Q: The target is an IS200/IS605 family transposase from the Terrabacteria group.

Target sequence: MKGNYTKANRSVYRLTVHIVLVTKYRRLVISEQILIRLKQICSDTCVKWDCNLVEFNGEKDHIHLLVDLNPKVAPVKLIANIKTVTSRLIRQEFSEYLKRFYGDKKVFWTGSYFVASCGGVTIEQLKSYVQNQDTPSGNSPPANPSGITGDPLPV

Starting nanobody: QVQLQESGGGLEQPGGSLRLSCATSGVSITSVDIGWYRQAPGKQRELVATFDISGAIEYADFVEGRFTISRDNAKNTVYLQMNGLRPEDTAVYYCHAERLSPRLFKLLRYWGQGTQVTVSS

Predicted structure:
Amino acid sequence: MKGNYTKANRSVYRLTVHIVLVTKYRRLVISEQILIRLKQICSDTCVKWDCNLVEFNGEKDHIHLLVDLNPKVAPVKLIANIKTVTSRLIRQEFSEYLKRFYGDKKVFWTGSYFVASCGGVTIEQLKSYVQNQDTPSGNSPPANPSGITGDPLPV
Amino acid sequence: QVQLQESGGGLEQPGGSLRLSCATSGVSITSVDIGWYRQAPGKQRELVATFDISGAIEYADFVEGRFTISRDNAKNTVYLQMNGLRPEDTAVYYCHAERLSPRLFKLLRYWGQGTQVTVSS
């Protein structure tokens, strides 16, 4: 909310996107402490891009962001920056914990991500080619996923 | 209703080859991230290989170039060609798909029933 009116914000945030980032190899690495930190970093990053993080939640192997985009911001560039900043800071702050999952590799997210416009029903896929040295690392078992269709039930 | 049906598992000798198939219905394989996981006895499921919806491929490190994921969009089927099989590759192999549901604010995931791959020691 940036204008001289609360109501004036209706023209500032016309595009809302749902972003999903998934951990490298879908490892169950996102602890409660990491999730809290990810939310802070994502919120701060959105503010720096003059965007608004409307909603954030996550599970042990992925996070969901609902972001009101500034019309001047390319979603691909914002998402790339979110991935870079979160990966860097989480790897710095939780390095001992992350060694159990990725060893000495400098990775956190898989190269691709999901994104969809919330203003329409069309799922629009934005592609993120590996922009950094995002190499595969050692084998950690994934979560024991359900053998049925659909997401796990939220808690 | 999304359904994933694996086939092509079996018994093989070390160094041998198998080709797994995942026949998919209820969704286009080009509109989902789709690929393969495996679960060995007493272990958790782990990623083997996956396509994202752009067609980019990711392999787990343990694959070491021995497995190749491919797809036939006309048949809506994904394959895993497994060469240089080792006893450590013994597991149930699952087809797995995921897609975004922005309406539900969820990542939807689907699993097949699995196909057994056994490599004699």

A: The structures and binding effects discussed here are all computed predictions, not measurements.

Q: What does F105->K do in the binder's CDR3?

A: It brings a large predicted loss. F105 rests against target H18, E55, H64, L65 and L66, while the lysine variant cannot be placed reliably. This partly hydrophobic patch probably suits a ring better than a charged amine.

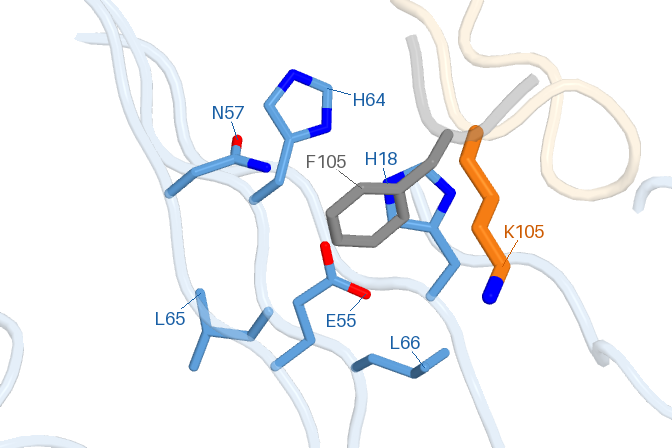
F105->K near target H18, H64 and L66, with the old side chain gray, the new one orange and target residues blue. Here and below, any dashes link polar atoms that lie close in one sampled model; the text follows the consensus of the predictions, so the two can differ.

Q: And E98->M, also in CDR3?

A: The predicted effect is positive, and this becomes the reference, the design that further changes build on. Glutamate pairs with target R26 and touches F114; methionine gives up the salt bridge and lies against target V22 and F114, plausibly a better match for those nonpolar groups. As the binder shifts, its E58 pairs with R26, and its I53 reaches F114 while D33 leaves it.

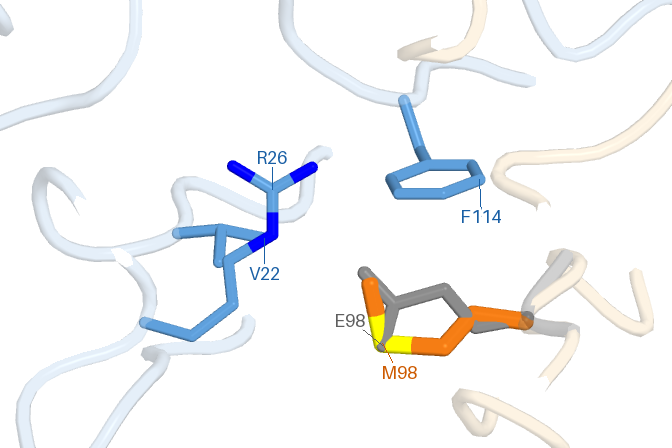
E98->M beside target V22, R26 and F114.

Q: What about I53->K in CDR2 with S101->K and P102->E in CDR3?

A: Together they give a predicted loss. K53 trades packing against target S112 and F114 for a hydrogen bond to the Y113 backbone, while neither new CDR3 residue finds a lasting partner. Despite some new contacts, binder E58 loses target R26. No single change can be blamed.

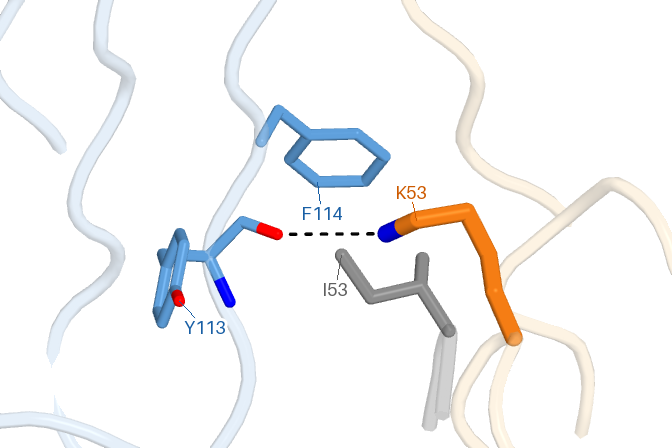
I53->K with target Y113 and F114.

Q: How does D52->Y fare in CDR2?

A: The predicted effect is strongly negative. Aspartate hydrogen-bonds to target S112, whereas tyrosine leaves the binder without a dependable position. The ring may be too bulky here.

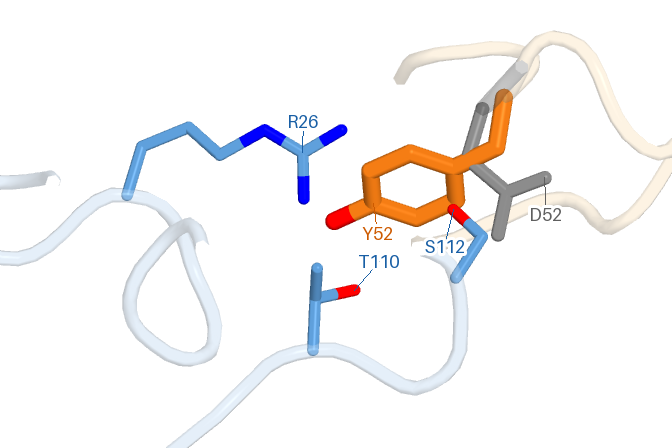
D52->Y near target R26, T110 and S112.

Q: And R109->Y in CDR3?

A: A large predicted loss follows. Arginine forms a salt bridge with target D61 and a hydrogen bond with H62. With tyrosine no convincing complex emerges, suggesting that the charge pair matters.

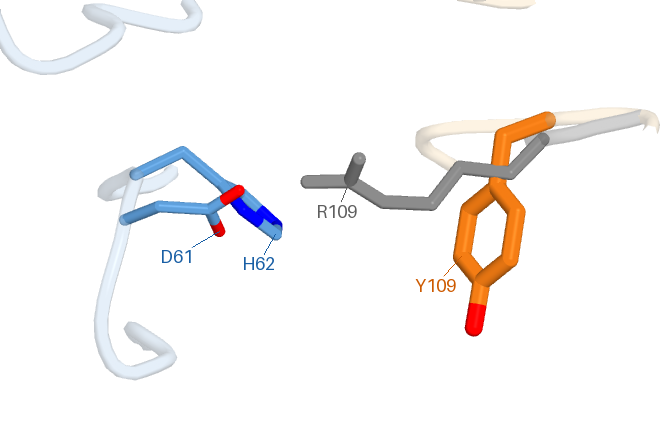
R109->Y beside target D61 and H62.

Q: What happens with M98->A?

A: The predicted loss is large, and the binder's placement becomes uncertain. Alanine is probably too short to cover target V22 and F114 as methionine does, so being nonpolar seems insufficient.

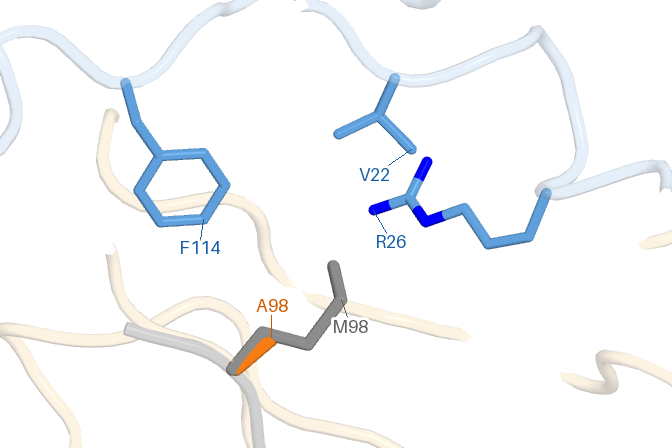
M98->A with target V22, R26 and F114.

Q: What about F105->D?

A: Its predicted effect is sharply negative. In the reference, F105 leans on target H18 and C118; with aspartate there is no trustworthy arrangement. A short, charged group presumably cannot replace the ring's broad surface.

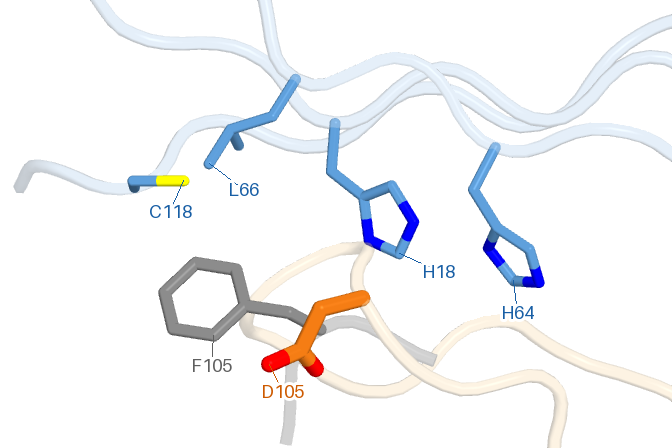
F105->D near target H18, H64, L66 and C118.

Q: And D33->E in CDR1?

A: This round yields a predicted gain and a new reference. Both acids form a salt bridge with target R26, and the binder moves. The extra carbon may ease the pairing geometry, though the contacts alone do not explain the gain.

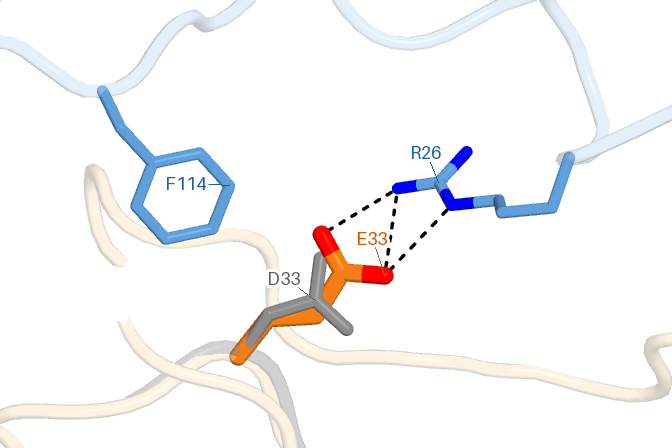
D33->E beside target R26 and F114.

Q: What does T50->H do in CDR2?

A: It causes a large predicted loss. Threonine only grazes target R26. Histidine hydrogen-bonds to it, but binder E58 loses its salt bridge to that arginine, and M98 leaves target V22. The new bond appears to disrupt a better arrangement.

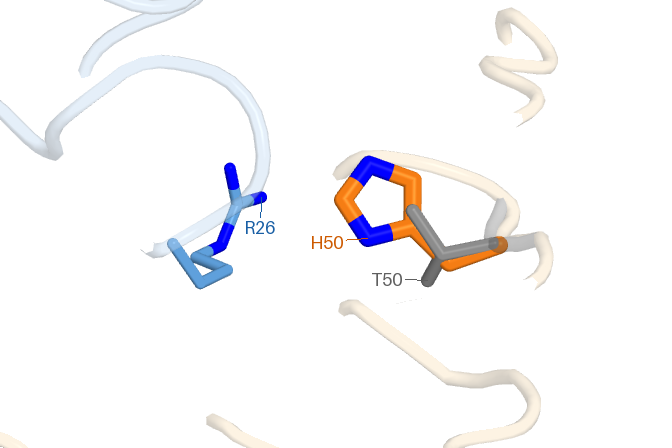
T50->H next to target R26.

Q: How about S54->N and A56->S in CDR2 with R99->W in CDR3?

A: The predicted effect is positive, so all three enter the reference. R99 merely brushes target F114, whereas W99 lies against P154 in the target's tail, and aromatic rings generally pack well with proline. Binder V27 and S28 also engage the tail, S28 through a hydrogen bond between backbones. Some contacts go, including binder D52's hydrogen bond to target S112. Positions 54 and 56 still make little or no contact, so tryptophan is a plausible contributor, but its effect is not isolated.

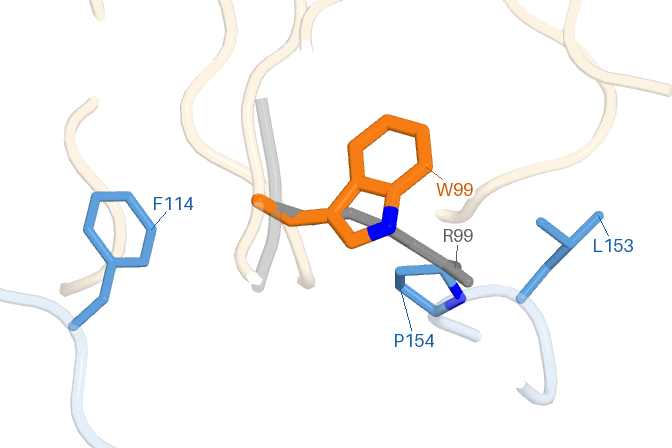
R99->W with target F114, L153 and P154.

Q: And L100->F in CDR3?

A: That is a predicted loss. Leucine touches target F114 and V115, while phenylalanine reaches H18, V20, F114 and A116. However, the binder shifts, and its V2, V27 and S28 lose tail contacts, which may outweigh the wider local packing.

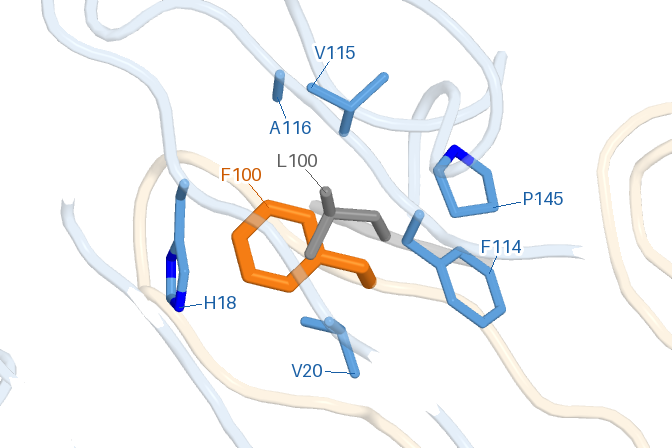
L100->F among target H18, V20, F114, V115 and A116.

Q: What comes of F105->R?

A: Predicted binding is about the same, and the reference stays. F105 now contacts target H18, C118, V121, L126 and Y129; arginine keeps only H18. Some tail contacts also go, while binder L107 gains target V20. The contacts do not readily explain this tolerance, and the lysine and aspartate rounds involve different references.

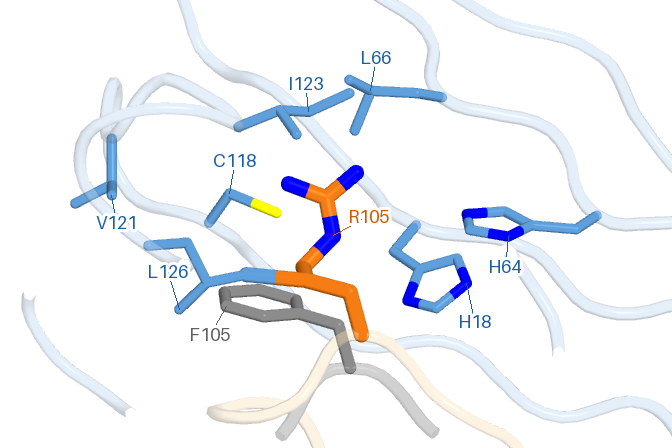
F105->R near target H18, C118, V121 and L126.

Q: And S101->R in CDR3?

A: The predicted effect is neutral, so serine stays. Its hydrogen bond to target D151 gives way to a glancing contact with L153, and binder V2 and S28 lose tail contacts. Those particular interactions seem dispensable.

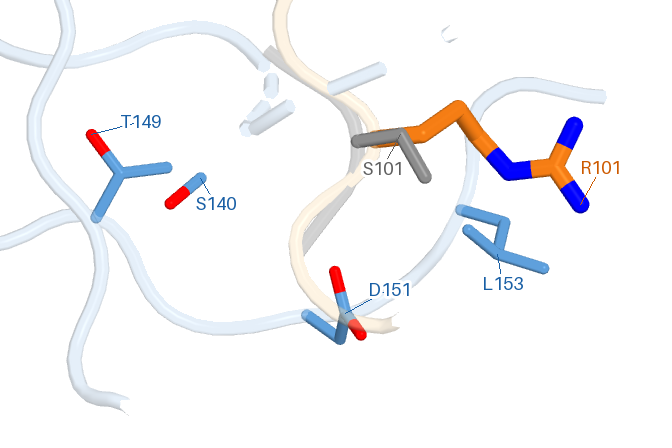
S101->R with target T149, D151 and L153.

Q: How does I53->Y fare?

A: It comes out as a predicted loss. Both side chains rest on target F114. Binder L47 gains contact with target R26, while binder Q44 loses a hydrogen bond to target N139, leaving no clear explanation.

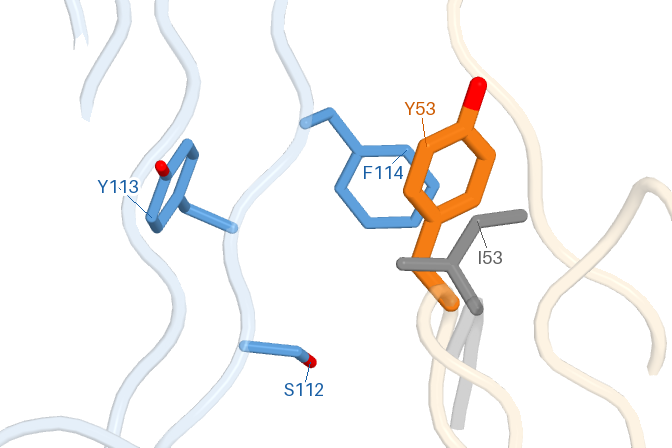
I53->Y beside target S112, Y113 and F114.

Q: What about D52->L?

A: The prediction is essentially unchanged, and aspartate is kept. D52 now simply touches target S112, and leucine covers both G111 and S112. Charge seems unnecessary here, consistent with tyrosine's problem being size or shape.

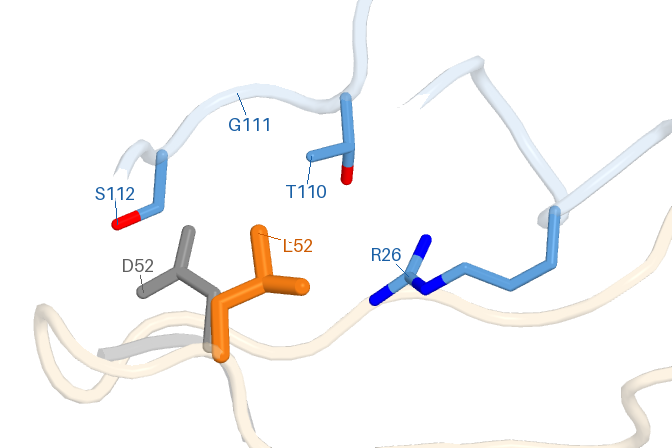
D52->L near target T110, G111 and S112.

Q: And N54->A in CDR2 with L104->K and F105->Y in CDR3?

A: Their combined predicted effect is negative. Position 54 still skims target S112, and 104 moves from target T149 to Y129. Y105 keeps the ring's packing partners, with backbone hydrogen bonds to target H18 and Y129 replacing one to Q133. Binder V27 and S28 release the tail, a possible cost that cannot be assigned to one change.

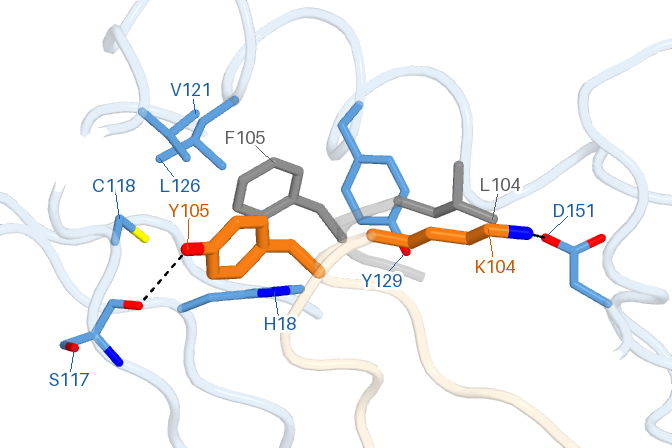
F105->Y and L104->K among target H18, C118, V121, L126 and Y129.

Q: Which design is best overall?

A: The one carrying D33->E, S54->N, A56->S, E98->M and R99->W, a large predicted gain over the start.

Its sequence: QVQLQESGGGLEQPGGSLRLSCATSGVSITSVEIGWYRQAPGKQRELVATFDINGSIEYADFVEGRFTISRDNAKNTVYLQMNGLRPEDTAVYYCHAMWLSPRLFKLLRYWGQGTQVTVSS

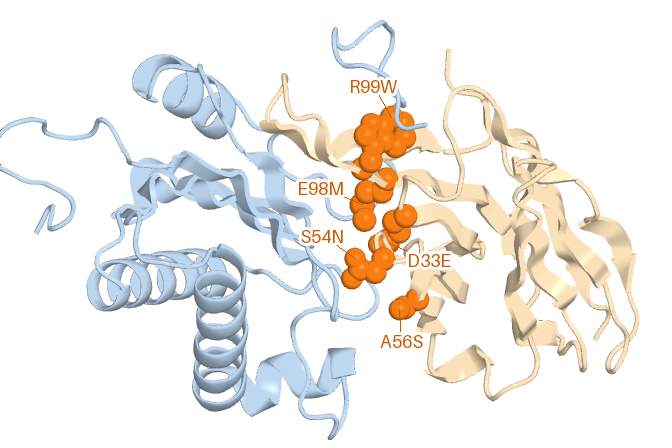
The whole complex, with the target pale blue, the binder pale orange and side chains that differ from the start as orange spheres.

Q: What does this target want from a binder?

A: The predictions favor complementary charges around a nonpolar center. Binder E33 and E58 pair with target R26, and binder R109 with target D61. Binder I53, M98, L100 and L107 surround target F114 with nonaromatic, hydrophobic side chains. Binder F105 covers the patch around target H18 and L126, although arginine is tolerated there in the best design. Binder W99 and CDR1 meet the target's tail at P154.

On the binder, the predictions argue against shrinking 98 to alanine, exchanging the charge at 109 for tyrosine and, at least in the early designs, putting lysine or aspartate at 105. They also disfavor the rings tried at 50, 52, 53 and 100, even where these add local contacts.